Reading a Minibinder Interface on a MEDS Domain: Predict the Effect of Each Change

The target is a MEDS domain-containing protein from Gammaproteobacteria; the sequence shown may be one domain of it.

Target sequence: MSHIFLLICFIYNNNDERREIIIQFLTAAFQHNETVVFFAHHWDKDQLRNKLSSKGIGVSAAEDSGQLSISDVAAVYYPEGSFTAEEMWQRLRISYDKSIEDGYKGWRGTGEMSWALNDIPGNDQLIRYENGLNNEILKRPFTAICQYDANLFSGAMLMEVLRVHPYMID

The binder is a 70-residue minibinder, and this is where it begins.

Starting design: MRKPEFFDDDDEELKEVLLEFLSSPEFKKLFKKIVTGDHDEDDLDKFRFEQKRFQRFIEEFRERRRRRRQ

The predicted pose of the binder on its target:
Amino acid sequence: MSHIFLLICFIYNNNDERREIIIQFLTAAFQHNETVVFFAHHWDKDQLRNKLSSKGIGVSAAEDSGQLSISDVAAVYYPEGSFTAEEMWQRLRISYDKSIEDGYKGWRGTGEMSWALNDIPGNDQLIRYENGLNNEILKRPFTAICQYDANLFSGAMLMEVLRVHPYMID
Amino acid sequence: MRKPEFFDDDDEELKEVLLEFLSSPEFKKLFKKIVTGDHDEDDLDKFRFEQKRFQRFIEEFRERRRRRRQ
Repeated sequence: MSHIFLLICFIYNNNDERREIIIQFLTAAFQHNETVVFFAHHWDKDQLRNKLSSKGIGVSAAEDSGQLSISDVAAVYYPEGSFTAEEMWQRLRISYDKSIEDGYKGWRGTGEMSWALNDIPGNDQLIRYENGLNNEILKRPFTAICQYDANLFSGAMLMEVLRVHPYMID
Repeated sequence: MRKPEFFDDDDEELKEVLLEFLSSPEFKKLFKKIVTGDHDEDDLDKFRFEQKRFQRFIEEFRERRRRRRQ
């Protein structure tokens, strides 16, 4: 298989290291002719845009074309006020299908997962979501990083996330 | 969200071990190659090997905690 299906739960405790790795992840989309999405929670979206611009990315043009999308986690994970794994899997499939229809070689995306620690209806489906993600997006040029702040998440939760959704390459 | 009330001192130990396992400079260098797509087949093989090592570590750790709680 020439294209990689990659699902990663990225656990971090140092924000500077996390930001550096994620910026490199995002900029790689432009080298590989992929769409790229970022689902923001704590990361200031304008600071993200400025950092990408400092790396030579034409951010305004990329957002206008749809190659780059920067959204709040609320608009993506719980746009109607609640979260379900099934709806999120479907949104990812639709996003991927659009990327391929538009002629990109693949889909690249990352989300900050600390929203699940807030009192959001359906947040108890987080592990179910991670567990089923592989099967719902299988065999696609689809690279996803779910970001988990070890300063906020319990060790028990991090173990559950890694048990059901470790590092996956297909 | 589920609270970590079934974990106490072990929860802190779990996080420390987990982060040390994932923080090795060699793993971080490999991880960056993988997530940026700047890798070859040798890099992918190493990453798969580390994933299997890591999964075995997780399973072993969970077994030790389960035995202590019995």

Three binder helices meet the target. On helix 2, L14 and L18 lie against target M159, L158 and L162, while the D11 and K15 side chains hydrogen-bond to target backbone between A150 and A156. On helix 3, F31 sits among target I8, F10, I21 and Y167, and K28 and K32 pair with target E17 and E20. On helix 4, F47 and Q51 meet target Y167, and R62 pairs with target E160.

All structures and outcomes here are computed from predicted complexes and their interfaces, not measured. Whether any design truly binds is unknown. Each candidate alters the working design, and replaces it only if predicted to be better.

Say we engineered L14R, L22V, I34N and G37M into the binder. Gain, loss, or no real change in binding? In the working design, L14 rests on target M159, L22 on target I11 and Y167, and I34 on target L6. G37, in a loop, only grazes target H32.

Prediction: Loss, and a large one. The model settles on no trustworthy placement, so there are no new contacts to read. A likely reason is that L14R and I34N set charged or polar groups against greasy target residues, but the four changes can't be separated. The working design stands.

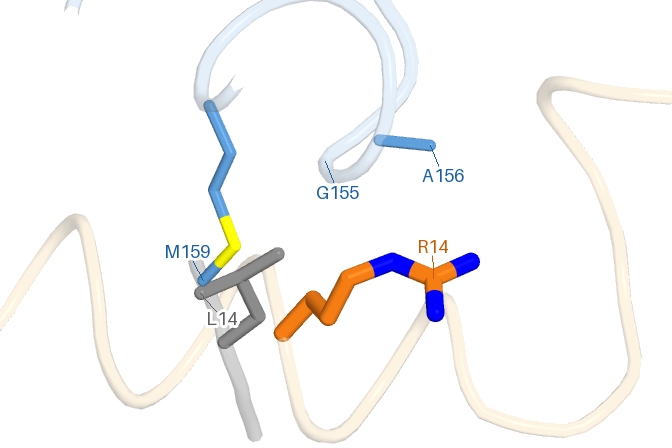
Close-up of L14R with target residues G155, A156 and M159; the old side chain is gray, the new one orange and the target blue. In every panel, a dashed line is a polar contact in that particular model; a bond that most other predictions lack is treated as absent in the text.

I would like to ask, if you don't mind, whether D11Q, L19Y, V35L and Q51M are together bad news for the binding of the binder. The D11 side chain hydrogen-bonds to the backbone of target G155 and A156, and Q51 does the same at target Y167. L19 covers target N13 and A150. V35 touches target I145, and its own backbone bonds to target R108.

Prediction: Yes, bad news. Q11 keeps only the G155 bond, and M51 touches Y167 without bonding to it. Y19 gains a bond to the A150 backbone and L35 adds contact with I8. The lost polar bonds may outweigh these additions. The working design is unchanged.

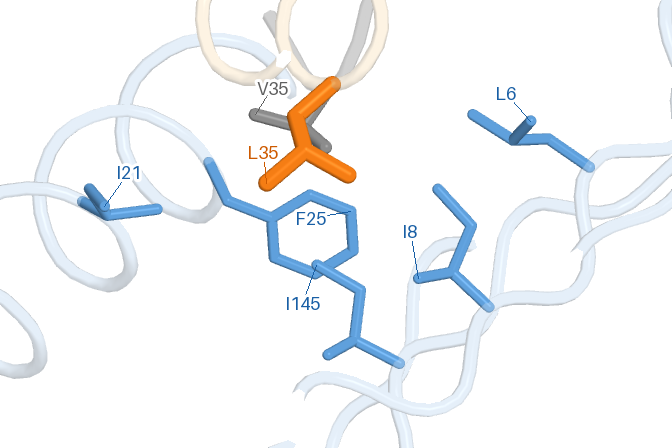
Close-up of V35L with target residues L6, I8, I21, F25 and I145.

Classify the K28Y, I34N variant as affinity-enhancing, affinity-reducing, or neutral toward the target. K28, on helix 3, forms a salt bridge with target E17; I34, on the same helix, rests on target L6.

Prediction: Affinity-reducing, by a large margin. Again no dependable pose appears. K28Y removes a positive charge facing an acid, which probably hurts, though I34N may contribute as much. Neither change is kept.

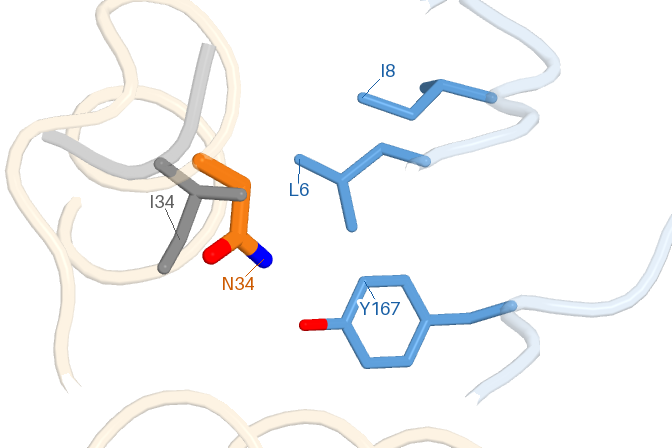
Close-up of I34N with target residues L6, I8 and Y167.

Report the expected binding outcome of D11E, L14P, F31N and G37A relative to the working design. D11 holds the backbone of target G155 and A156, L14 lies on target M159, F31 fills the space among target I8, F10, I21 and Y167, and G37 grazes target H32.

Prediction: Likely impaired. E11 has no lasting contact, P14 moves to G155, and A37 now rests on H32. N31 touches only I169; a small polar side chain probably can't replace phenylalanine's greasy contacts. K28 also loses its salt bridge with E17, so the blame stays shared. The working design carries on.

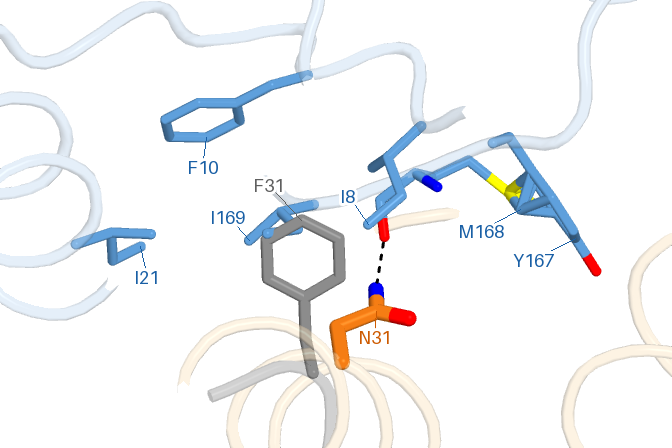
Close-up of F31N with target residues I8, F10, I21, Y167, M168 and I169.

In what direction, if any, would K15Q, K32H, F47I and I58K move binding to the target? The K15 side chain bonds to the backbone of target A150 and F153 and lies along S154 and G155. K32 pairs with target E20, F47 meets target Y167, and I58 meets target M159.

Prediction: Downward. Q15 keeps both bonds but loses the contact with S154 and G155. H32 trades its salt bridge for a hydrogen bond to Q24, and K58 still touches M159. I47 has no steady contact, perhaps because it is smaller than phenylalanine and not aromatic. None of the four is adopted.

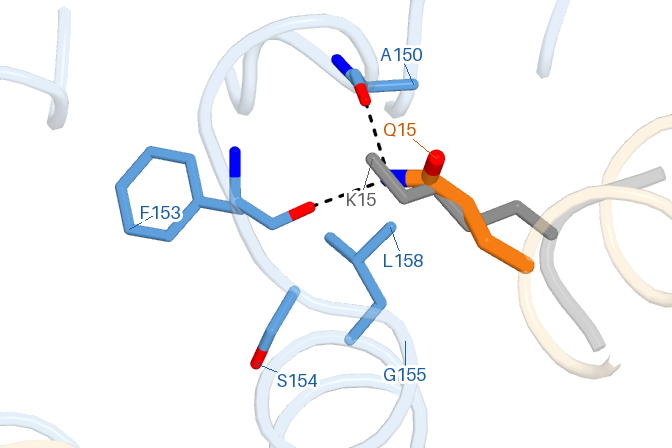
Close-up of K15Q with target residues A150, F153, S154, G155 and L158.

Say we engineered M1L, L14V, H39F and R62E into the binder. Gain, loss, or no real change in binding? Binder M1 has no steady contact, L14 rests on target M159, and H39 grazes target I4. R62 pairs with target E160 but sits near the like-charged R163.

Prediction: No real change. L1 reaches target M157, V14 touches G155 and M159, and F39 covers target M1 and L6. E62 now pairs with R163. One salt bridge replaces another, which may be why the charge reversal is tolerated. With no predicted gain, the working design stays.

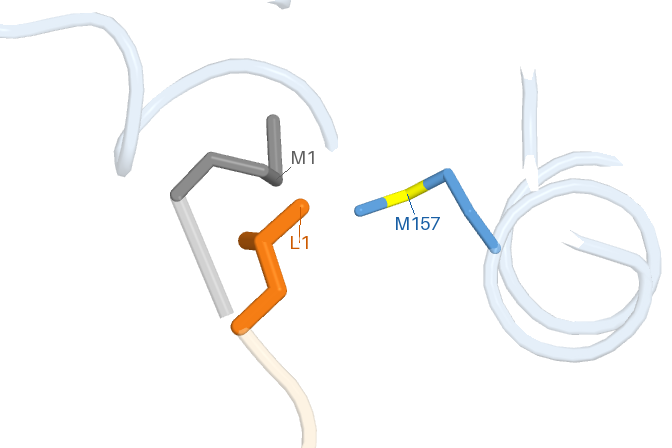
Close-up of M1L with target residue M157, the old binder laid onto the new pose.

I would like to ask, if you don't mind, whether F31Y with I34W is bad news for the binding of the binder. F31 lies among target I8, F10, I21 and Y167; I34 rests on target L6.

Prediction: Yes, bad news. Y31 keeps I8, F10 and I21 but loses Y167, while W34 touches both L6 and I8. Q51 also loses its bond to the Y167 backbone. Tyrosine's hydroxyl may be unwelcome among greasy residues, though the tryptophan's bulk could matter too. Both changes are dropped.

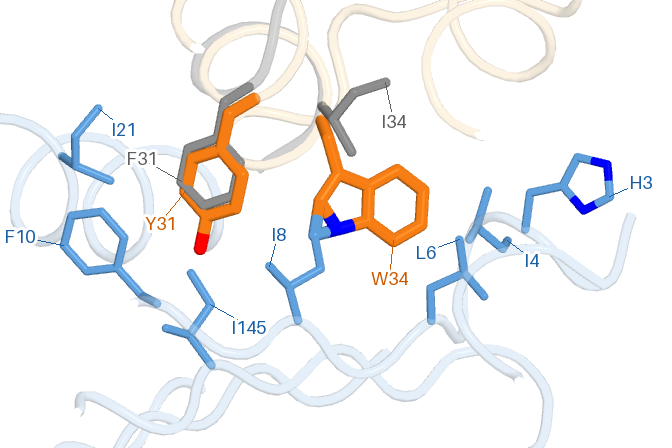
Close-up of F31Y and I34W with target residues H3, I4, L6, I8, F10, I21 and I145.

Classify the K32R, R48F variant as affinity-enhancing, affinity-reducing, or neutral toward the target. K32 pairs with target E20 and lies on I21. R48, on helix 4, barely meets target I169.

Prediction: Affinity-enhancing. F48 now covers target L6 and Y167, a greasy, aromatic match that plausibly drives the gain. R32 only grazes I21 and Q24, so its contacts don't explain the improvement. Both changes enter the working design.

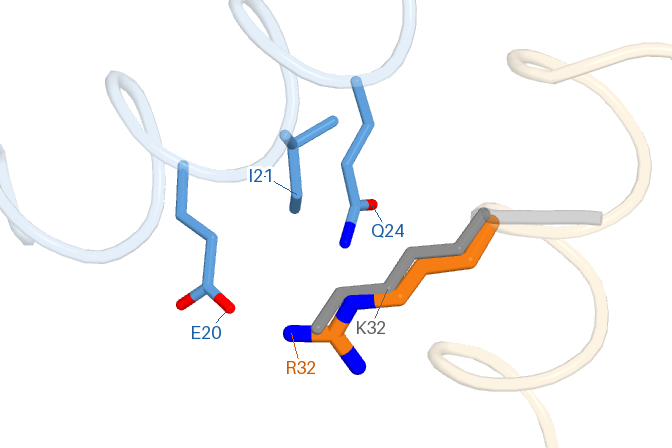
Close-up of K32R with target residues E20, I21 and Q24.

Report the expected binding outcome of K15T, L22R, F47L and Q51F relative to the new working design. Here K15 bonds to the backbone of target A150 and F153, L22 touches target D170, and F47 covers target Y167 and I169. The Q51 side chain bonds to the backbone of target H165, P166 and Y167.

Prediction: Likely impaired, and severely. The whole pose shifts. T15 bonds only to the G155 backbone, R22 bonds to the I11 backbone, L47 keeps Y167, and F51 touches L162 and P166. F51 can't form the side-chain hydrogen bonds that Q51 made, a likely part of the loss. The working design stands.

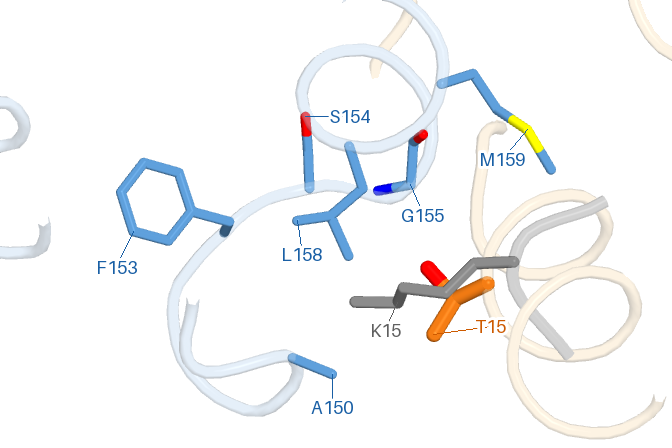
Close-up of K15T with target residues A150, F153, S154, G155, L158 and M159.

In what direction, if any, would L18F, L19T, K28E and I58M move binding to the target? L18 and I58 both touch target M159 and L162, L19 covers target A150, and K28 pairs with target E17.

Prediction: Downward. F18 touches L158 and L162, T19 merely brushes N13, and M58 keeps only M159. E28 now faces E17, acid against acid, and that repulsion is a probable cause among several. Nothing is carried forward.

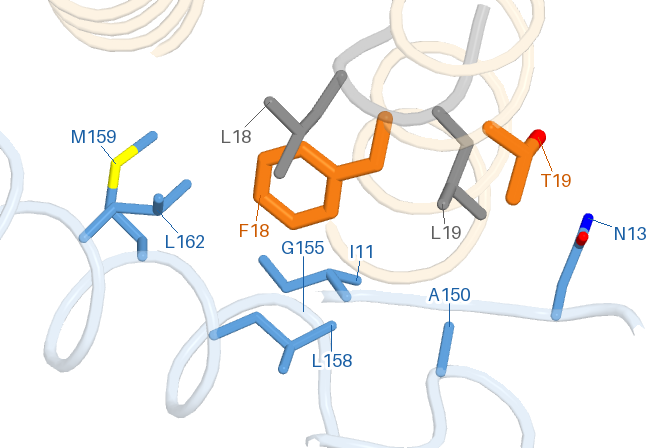
Close-up of L18F and L19T with target residues I11, N13, A150, G155, L158, M159 and L162.

Say we engineered L18I, K52R, Q55N and I58L into the binder. Gain, loss, or no real change in binding? L18 and I58 touch target M159 and L162. K52 has no steady contact, and Q55 only skims target L162, R163 and H165.

Prediction: Gain. I18 touches L158, M159 and L162, L58 keeps M159, and R52 still meets nothing. The N55 side chain now bonds to the L162 backbone, a new polar contact that may help, though no single change is isolated. All four join the working design.

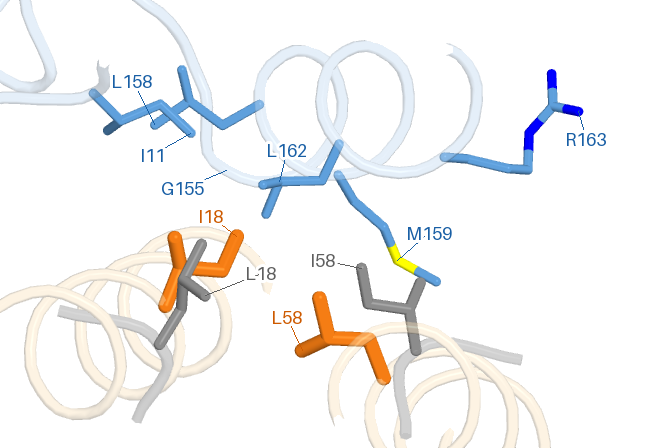
Close-up of L18I and I58L with target residues I11, G155, L158, M159, L162 and R163.

I would like to ask, if you don't mind, whether F31L, T36S, N55D and E59D are together bad news for the binding of the binder. F31 touches target I8 and F10. T36 lies on target Q24 while its own backbone bonds to H32. N55 bonds to the L162 backbone, and E59 rests on target M159.

Prediction: Yes, bad news. L31 keeps I8 and F10, S36 has only glancing contacts, and D59 pairs with R163 but leaves M159. D55 barely meets R163; losing N55's hydrogen bond is a plausible cost. The working design is kept as it was.

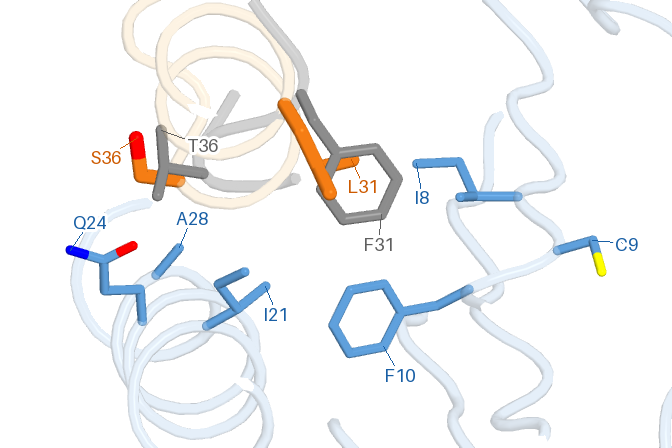
Close-up of F31L and T36S with target residues I8, C9, F10, I21, Q24 and A28.

Classify the I18F, I34D variant as affinity-enhancing, affinity-reducing, or neutral toward the target. I18 rests on target L158, M159 and L162; I34 lightly touches target L6 and I8.

Prediction: Affinity-reducing, strongly so. No reliable pose remains to inspect. D34 would put a charge beside greasy residues, a likely problem, but the bulkier F18 may share the blame. Both changes are discarded.

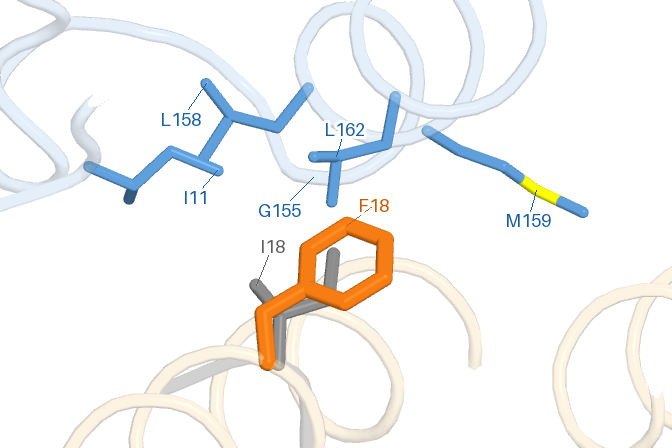
Close-up of I18F with target residues I11, G155, L158, M159 and L162.

Report the expected binding outcome of L22V, S23N, F31L and T36S relative to the working design. L22 touches target I11, S23 has no steady contact, F31 covers target I8 and F10, and T36 lies on target Q24, its backbone bonded to H32.

Prediction: Likely improved. V22 keeps I11, L31 touches I8, F10 and I21, and S36 makes only light contact. N23 forms a hydrogen bond with target N13, a possible source of the gain. F31L and T36S also appeared in a candidate predicted to be worse, which casts more suspicion on its N55D and E59D. All four changes are carried forward.

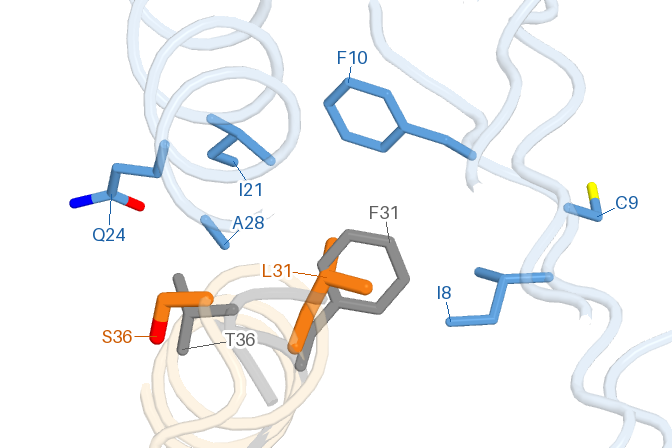
Close-up of F31L and T36S with target residues I8, C9, F10, I21, Q24 and A28.

In what direction, if any, would E16Q and F27Y move binding to the target? Neither E16, on helix 2, nor F27, on helix 3, has a steady target contact.

Prediction: No direction; it stays about where it was. Q16 still meets nothing and Y27 just brushes target C9. Positions away from the interface probably have little to give or lose. The working design doesn't change.

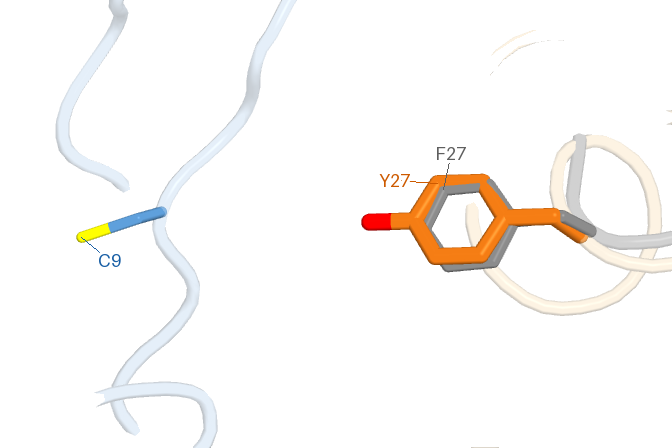
Close-up of F27Y with target residue C9.

Say we engineered F6T and L44I into the binder. Gain, loss, or no real change in binding? F6, on helix 1, has no steady contact, and L44, on helix 4, rests on target M168.

Prediction: No real change. T6 remains without a partner, while I44 touches L6 and M168. Leucine and isoleucine are alike in size and greasiness, which fits the result. The working design is retained.

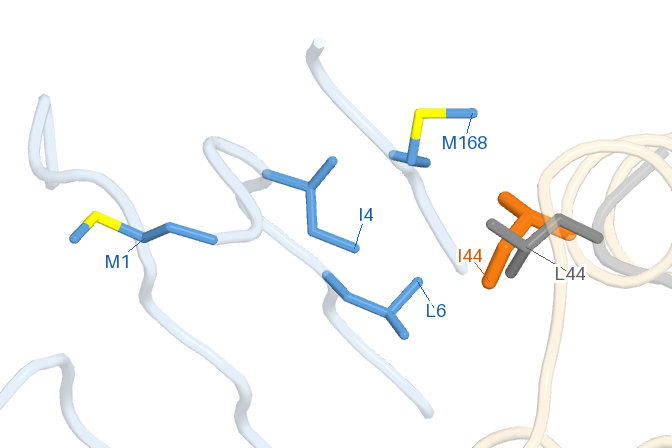
Close-up of L44I with target residues M1, I4, L6 and M168.

I would like to ask, if you don't mind, whether L14F, H39N, E41I and L44Y are together bad news for the binding of the binder. L14 rests on target G155 and M159, H39 has no steady contact, E41 grazes target M1, and L44 lies on target M168.

Prediction: Yes, very bad news. F14 keeps only M159, N39 and I41 have no steady partner, and Y44 brushes F5, L6 and I169 without holding M168. E59 and R62 also lose M159. The larger rings at 14 and 44 may fit poorly, though the changes came together. The working design remains.

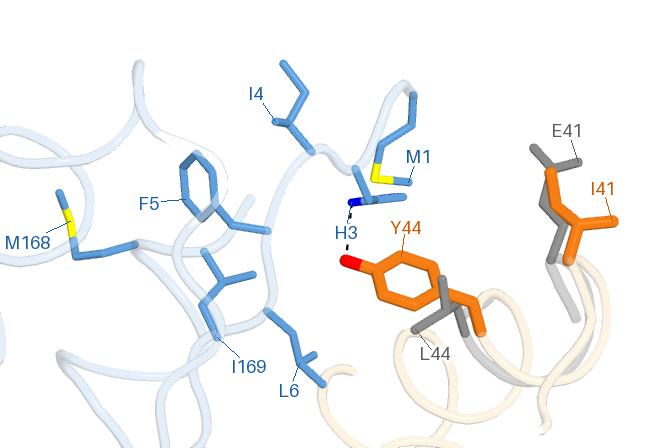
Close-up of L44Y and E41I with target residues M1, H3, I4, F5, L6, M168 and I169.

The best design overall is therefore the one that took in L22V, S23N, F31L and T36S on top of the earlier accepted changes. It is predicted to be far better than the starting design, with a confident interface.

Final design: MRKPEFFDDDDEELKEVILEFVNSPEFKKLLRKIVSGDHDEDDLDKFFFEQRRFNRFLEEFRERRRRRRQ

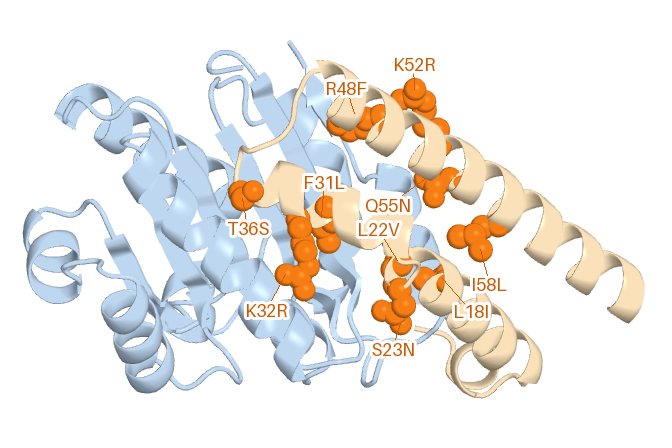
The whole final complex, target pale blue and binder pale orange, with side chains that differ from the start as orange spheres.

What does this target want from a binder? The predictions favor medium-sized greasy side chains on helix 2: L14, I18 and V22, against target I11, G155, L158, M159 and L162. Valine at 14 looks tolerable; arginine, proline and phenylalanine there all came in losing sets, as did phenylalanine at 18. D11 and K15 are best left alone, since their side chains hold target backbone and every replacement tried arrived with a loss.

On helix 3, they favor a positive charge at 28 and 32, facing target E17 and E20, and a purely greasy residue at 31, where leucine serves. Avoid polar or charged residues at 34: asparagine and aspartate appeared only in badly losing candidates, always with other changes.

On helix 4, they favor F48 over target L6 and Y167, a leucine or isoleucine at 44, and F47 and Q51 as they are. N55 suits the L162 backbone better than aspartate seems to, and L58 suits M159. Since most changes were tried in groups, these are leanings to test, not settled rules.